# Binder mutations at the interface with CLI_3063

The starting design is an 85-residue minibinder set against the UPF0735 ACT domain-containing protein CLI_3063 of Clostridium botulinum. All structures and binding effects described here come from computation, and none is an experimental measurement.

Target sequence: MPNKFLIIDNSILPDIFEKVVKVKELLANGKVKDITEGVKTVGISRSTYYKYKDFVFSVSEGVKSQKATIGLLLGHERGTLSKILDRIAEYQGNILTINQDIPINNTANVSITFDISQMSIGLKELVEEIKNTKNVIKVDLIAME

Starting design: QTIDELIIKLVDLIIEINEADEDERKEIAKEILEVLEELKGLGANIEVPYKEEDMDVEEAIKYIARYALRQGINGIIINIPFSLN

Computed backbone of the complex, before any changes:
């Protein structure tokens, strides 16, 4: 069953949900050390935070993860890396760094870090497409920043 | 009821339907639809974007957040683990 989402504009947002997402922000930014400090800072109970945290997400929370690093294990075939970079660019991913190891046993480890803030598809969908590309042996999502 | 109270009720119903059995879900879904209709009647701007099934919740939130940003919407995304239609 597909998940559905509601987008509620800030102009009509109840305070309680604004405070829930603020706790998440403070934790993510390191401004508070734990949930206890976070809920005290914004003025909600721990039970309120836990009730809503898995259901309410800010738009800014979704866009703060602006970089992804993927790891690839490629067969030693010319043009494979170039096709993957083209695919990322087609989806408005902006390539930031590429690290390619010297091939061992006709395979090469490559890591690509790219800006995902403008991407037109989800990162999971992109990873699946790369997995289905010829001569891609393995793809891993290493980090999101 | 105010828009604030209706949105809180809406989220509480979504949490309730997520934990409900099949028989309870039909009744809770009717309540959710009634609250959404009442919010619409009060002029509340709430969007219901569709996303593909194969995305986990974390990736879906990021996808919907980017969609909302592209549409010029700043606000809160609420996850509904059940179809409303």
């Amino acid at each position: 069953m597909p998940n559905k989402f509601l987008i509620i504009d800030n102009s009509i947002l109840p305070d309680i949900f604004e405070k829930v997402v603020k706790v998440k922000e403070l934790l993510a930014n390191g401004k508070v050390k734990d949930i206890t400090e976070g809920v005290k800072t914004v003025g909600i109970s721990r039970s309120t935070y836990y009730k809503y945290k898995d259901f309410v997400f800010s738009v800014s929370e979704g866009v703060k993860s602006q970089k992804a690093t993927i790891g690839l294990l490629l067969g030693h075939e010319r043009g494979t890396l170039s096709k993957i970079l083209d695919r990322i660019a087609e989806y408005q991913g902006n390539i930031l760094t590429i690290n390619q190891d010297i091939p061992i046993n006709n395979t090469a480890n490559v890591s690509i870090t790219f800006d995902i803030s403008q991407m037109s598809i989800g990162l999971k969908e992109l990873v699946e497409e790369i997995k289905n590309t010829k001569n891609v042996i393995k793809v891993d999502l290493i980090a999101m920043e | 009821q105010t828009i604030d109270e209706l949105i809180i009720k809406l989220v509480d119903l979504i949490i309730e339907i997520n934990e409900a059995d099949e028989d309870e879900r039909k009744e809770i879904a009717k309540e959710i639809l009634e609250v959404l209709e009442e919010l619409k009647g009060l002029g509340a701007n709430i969007e219901v974007p569709y996303k593909e099934e194969d995305m986990d919740v974390e990736e879906a939130i990021k996808y919907i957040a980017r969609y909302a940003l592209r549409q010029g919407i700043n606000g809160i995304i609420i996850n509904i683990p059940f179809s409303l239609n």

The binder's two strands flank the target's N-terminal strand, Lys4 to Asp9, and pair with its backbone. Helix 1 of the binder lies against target Pro14, Phe17, Tyr52 and Phe55, while helix 3 covers target Phe5, Ile7 and Val59. Each candidate mutates the working design, the best binder so far, and is compared with it.

## 1. L10K

Leu10, in helix 1, packs against target Leu6. Our calculations indicate that L10K disfavors complex formation, and it is set aside. Lysine still reaches target Leu6, but binder Val48 no longer does. A charged group probably suits this hydrophobic patch poorly.

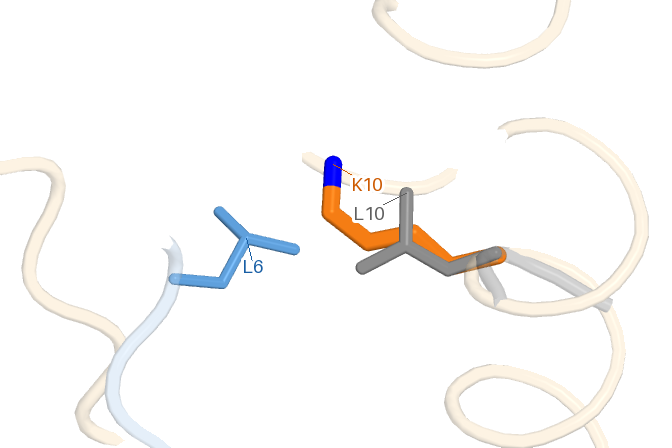
L10K beside target Leu6, with the old side chain gray, the new one orange and target residues blue. In every panel, a dashed line is a polar contact in that particular model; only those that persist from model to model count as bonds in the text.

## 2. E47N

Glu47, in strand 1, touches target Ile7 and forms a backbone hydrogen bond with it. E47N leaves the design a stronger predicted binder and enters the working design. Asparagine makes the same contacts, so they do not explain the gain; removing a charge beside a nonpolar side chain may help.

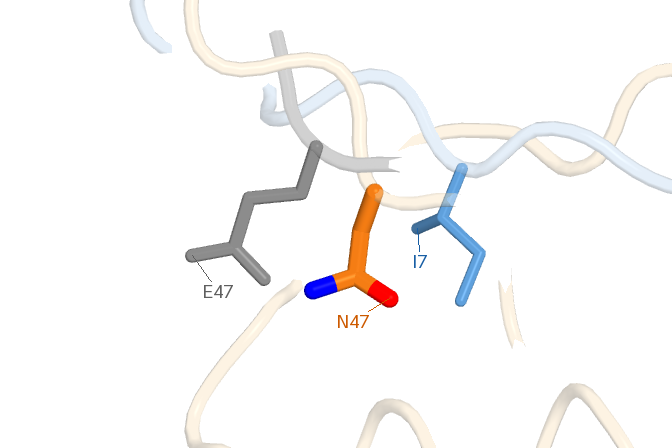
E47N beside target Ile7.

## 3. I46V/I78V

Loop residue Ile46 touches target Leu6. Ile78, in strand 2, bonds to the Leu6 backbone and packs on target Ile8. The I46V/I78V mutant should, by prediction, bind less avidly and is dropped. Both valines retain these contacts, but binder Asn74 loses its backbone bond to target Asn10. The shorter side chains may pack more loosely.

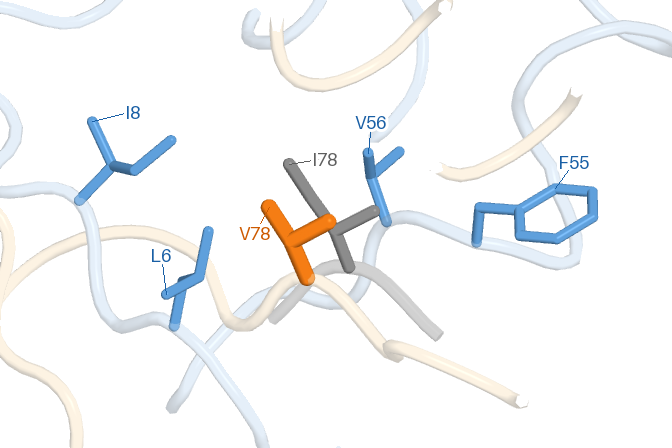
I78V with target Leu6, Ile8, Phe55 and Val56.

## 4. I77L/N79P

In strand 2, Ile77 contacts target Phe5 and Val59 and bonds to the Phe57 backbone; Asn79 contacts Phe5 and bonds to the Phe55 backbone. It would seem that I77L/N79P leaves predicted affinity about where it was, so the working design stands. Leucine trades target Phe5 for Ile7. Proline, lacking an amide hydrogen, gives up the backbone bond but packs against target Pro2, Phe5 and Phe57. Gains and losses may cancel.

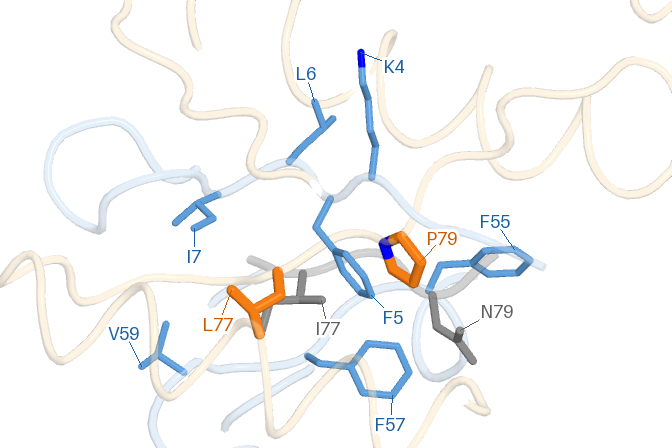
I77L/N79P with target Phe5, Ile7, Phe55, Phe57 and Val59.

## 5. K51Y/I78F

Binder Lys51, in a loop, rests on target Phe5, and Ile78 on target Ile8. In the model, K51Y/I78F looks like a large step backward and is discarded. Tyrosine adds target Lys4, and phenylalanine extends to target Leu13, Phe17 and Val56. However, binder Ile7 loses target Phe17 and binder Ile8 loses target Ile16. The ring at 78 may crowd helix 1, although neither mutation is tested alone.

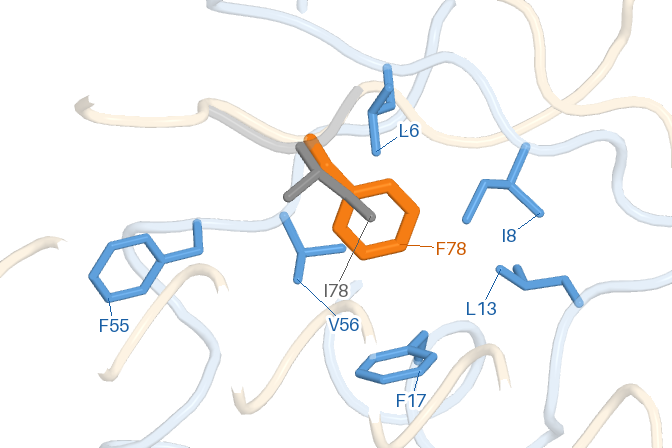
I78F with target Leu6, Ile8, Leu13, Phe17 and Val56.

## 6. L10A/L36Y

Leu10 packs against target Leu6, which Leu36 in helix 2 only grazes. The calculations indicate that L10A/L36Y disfavors association, and it is not retained. Tyrosine now meets target Leu6, but alanine has no stable contact and binder Ile80 also loses Leu6. Together with L10K, this suggests that position 10 needs a sizable nonpolar side chain.

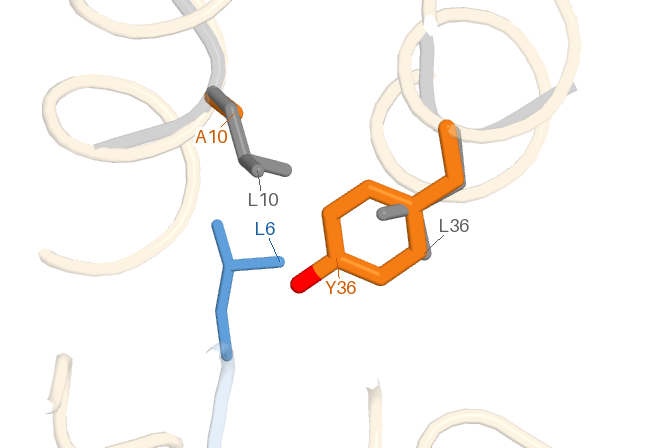
L10A/L36Y near target Leu6, with the old binder superposed on the new pose.

## 7. K62R/A68L

In helix 3, Lys62 brushes target Gly62, and Ala68 contacts target Ile7 and Val59. K62R/A68L makes a much weaker predicted binder and is rejected. Arginine stays peripheral and leucine keeps alanine's partners, but binder Tyr67 and Ile73 lose target Ile7, and Ile73 also loses target Asp9. Leucine's particular shape may displace its neighbors, though arginine could share the responsibility.

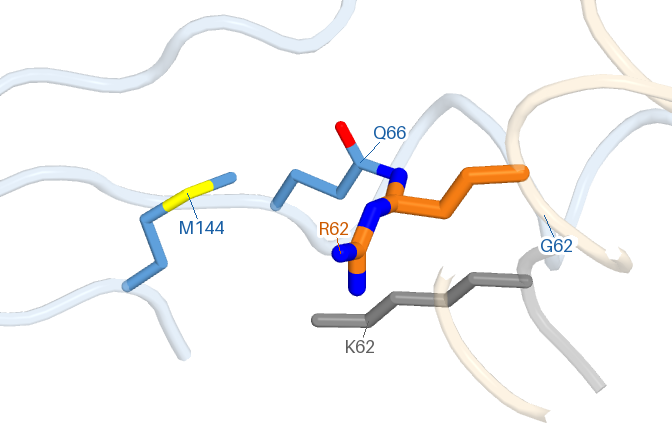
K62R with target Gly62, Gln66 and Met144.

## 8. V11G/I73V

Val11, in helix 1, sits against target Phe17 and Tyr52; loop residue Ile73 touches target Ile7 and Asp9. The V11G/I73V mutant is expected to bind far less avidly and is dropped. No reliable arrangement of the complex emerges, so new contacts cannot be assigned. Glycine removes a nonpolar side chain and tends to destabilize helices, making it the likelier but unproven cause.

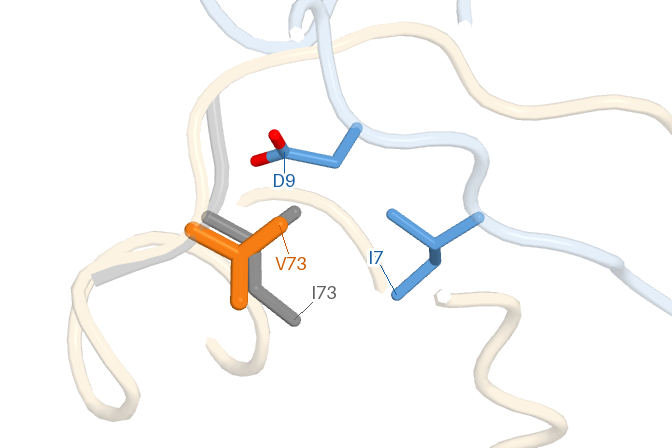
I73V near target Ile7 and Asp9, with the variant superposed on the earlier design's pose.

## 9. I15L/R66M

Ile15, in helix 1, contacts target Lys51, Tyr52 and Phe55, while Arg66, in helix 3, skims target Val63. I15L/R66M appears to leave predicted affinity much lower and is not kept. Leucine preserves its partners and methionine packs on target Val63 and Met144, but binder Ile73 loses target Ile7 and Asp9. The contacts at the mutated sites do not explain so large a decline.

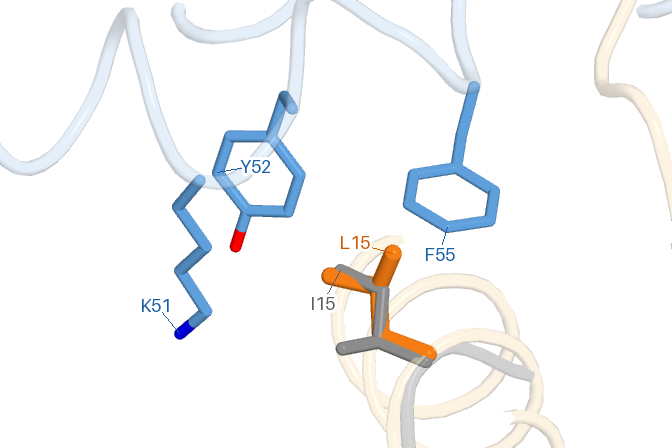
I15L with target Lys51, Tyr52 and Phe55, the old binder superposed on the new pose.

## 10. N79P/I80V

Asn79 touches target Phe5 and bonds to the Phe55 backbone. Ile80, in the following loop, bonds to the target Lys4 backbone and contacts Lys4 and Leu6. As modelled, N79P/I80V looks like an improvement and becomes the working design. Proline again meets target Pro2, Phe5 and Phe57, valine adds Phe5, and binder Pro49 gains a backbone bond to Phe5. Proline's ring plausibly suits these aromatics, but its neutral showing alongside I77L suggests that the accompanying mutation matters.

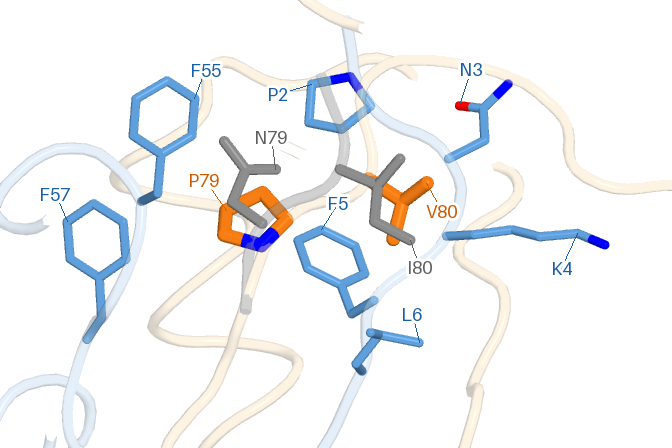
N79P/I80V with target Pro2, Lys4, Phe5, Leu6 and Phe57.

## 11. P49L/K51V

Pro49, in strand 1, contacts target Phe5 and Ile7 and bonds to the Phe5 backbone. Binder Lys51 now bonds to the backbone of target Asn3. Our calculations indicate that P49L/K51V favors complex formation, and both mutations are carried forward. The backbone bonds persist, leucine packs on target Ile7, and valine on Asn3 and Phe5. Both residues suit extended backbones and may steady the strand pairing, though their contributions cannot be separated.

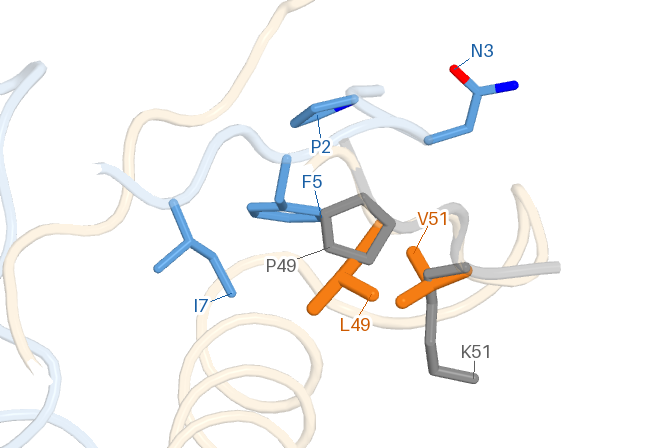
P49L/K51V with target Pro2, Asn3, Phe5 and Ile7.

## 12. A65I

Ala65, in helix 3, lies against target Val59 and Gly62. A65I leaves a weaker predicted binder and is rejected. Isoleucine contacts target Glu61 in place of Gly62, and binder Ile64 loses target Ile7. The helix probably approaches too closely here to accommodate a branched side chain without shifting.

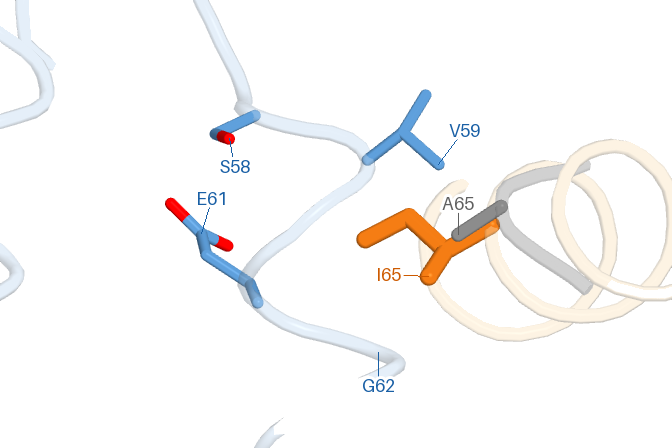
A65I with target Val59, Glu61 and Gly62, the old binder superposed on the new pose.

## 13. I15V/N74R

Ile15 contacts target Lys51, Tyr52 and Phe55, and loop residue Asn74 bonds to the backbone of target Asn10. The I15V/N74R mutant is predicted to bind about as well as the working design, which stays. Valine loses target Lys51 but keeps both aromatics, perhaps the more important partners. Arginine preserves the backbone bond.

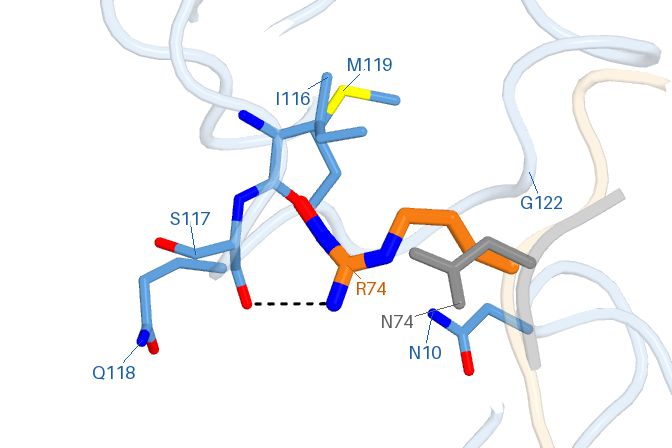
N74R with target Asn10, Ile116 and Gln118, the old binder superposed on the new pose.

## 14. N18S/N74Y

Asn18, in helix 1, touches target Phe55, while Asn74 makes its backbone bond to target Asn10. N18S/N74Y seems to leave computed affinity essentially unchanged and is not adopted. Both interactions survive. Position 74 apparently contributes through its backbone, which would explain its tolerance of both arginine and tyrosine.

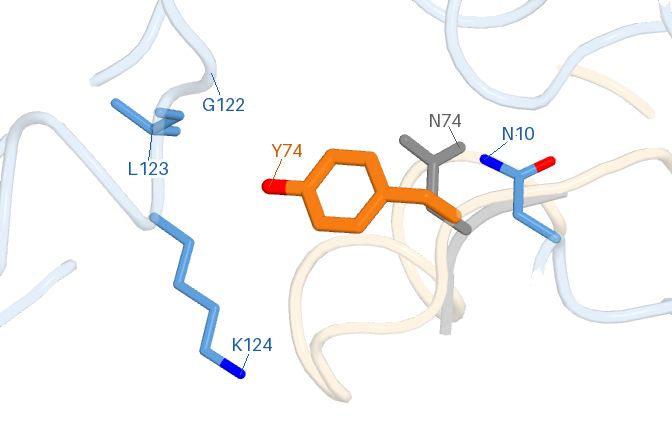
N74Y with target Asn10, Gly122, Leu123 and Lys124, the old binder superposed on the new pose.

## 15. I78V

Ile78 bonds to the target Leu6 backbone and packs on target Ile8. On its own, I78V makes little difference to predicted binding, and isoleucine stays. Valine keeps the bond but loses the Ile8 contact, which therefore seems dispensable. The decline in candidate 3 may thus reflect I46V or the combination, although the background has since changed.

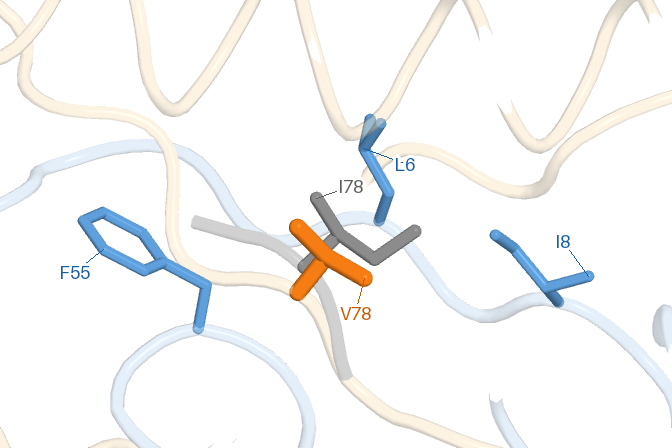
I78V with target Leu6, Ile8 and Phe55.

## 16. N47A/A68I

Asn47 bonds to the target Ile7 backbone, and Ala68 now contacts only target Val59. The calculations indicate that N47A/A68I is roughly neutral toward complex formation, so the working design stands. Alanine keeps the bond, and both new side chains touch target Ile7, which binder Ile64 loses. Position 47 apparently does not require asparagine, and bulk at 68 cannot by itself explain candidate 7.

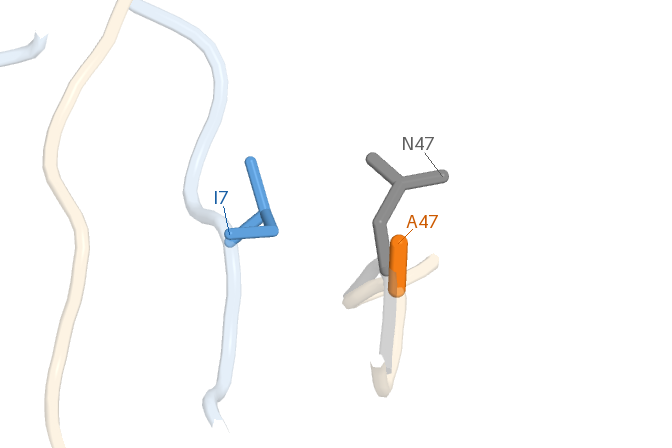
N47A beside target Ile7.

## What the predictions favor

The best design is candidate 11, which carries E47N/P49L/K51V/N79P/I80V. Its interface is modelled with confidence, and its predicted binding is far better than that of the starting design.

Final design: QTIDELIIKLVDLIIEINEADEDERKEIAKEILEVLEELKGLGANINVLYVEEDMDVEEAIKYIARYALRQGINGIIIPVPFSLN

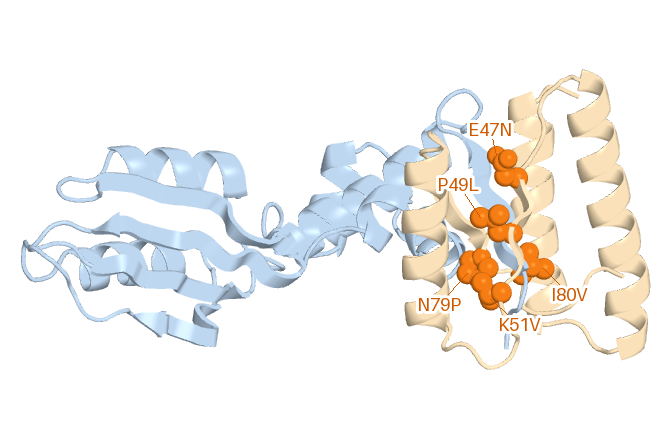
The final complex, with the target pale blue, the binder pale orange and side chains that differ from the start shown as orange spheres.

The predictions favor a binder that pairs with both edges of the target's N-terminal strand. Binder positions 47, 49 and 51 bond to the backbone of target Ile7, Phe5 and Asn3, while 76, 78 and 80 bond to Ile8, Leu6 and Lys4. Preferred side chains here are uncharged and modest in size: asparagine or perhaps alanine at 47, leucine at 49 with valine at 51, isoleucine or valine at 78, and proline at 79 with valine at 80.

Around this pairing, the models favor nonpolar cover: leucine at binder position 10 over target Leu6, valine at 11 and isoleucine or valine at 15 against the target's aromatics, and a small alanine at 65 beside target Gly62. Positions 18 and 74 appear permissive.

Lysine at 10 and isoleucine at 65 are disfavored individually. Alanine at 10, glycine at 11, aromatics at 51 and 78, and the K62R/A68L and I15L/R66M pairs also warrant avoidance, though the evidence comes only from double mutants. Extra contacts from a larger side chain offer little predicted benefit when neighboring residues lose theirs.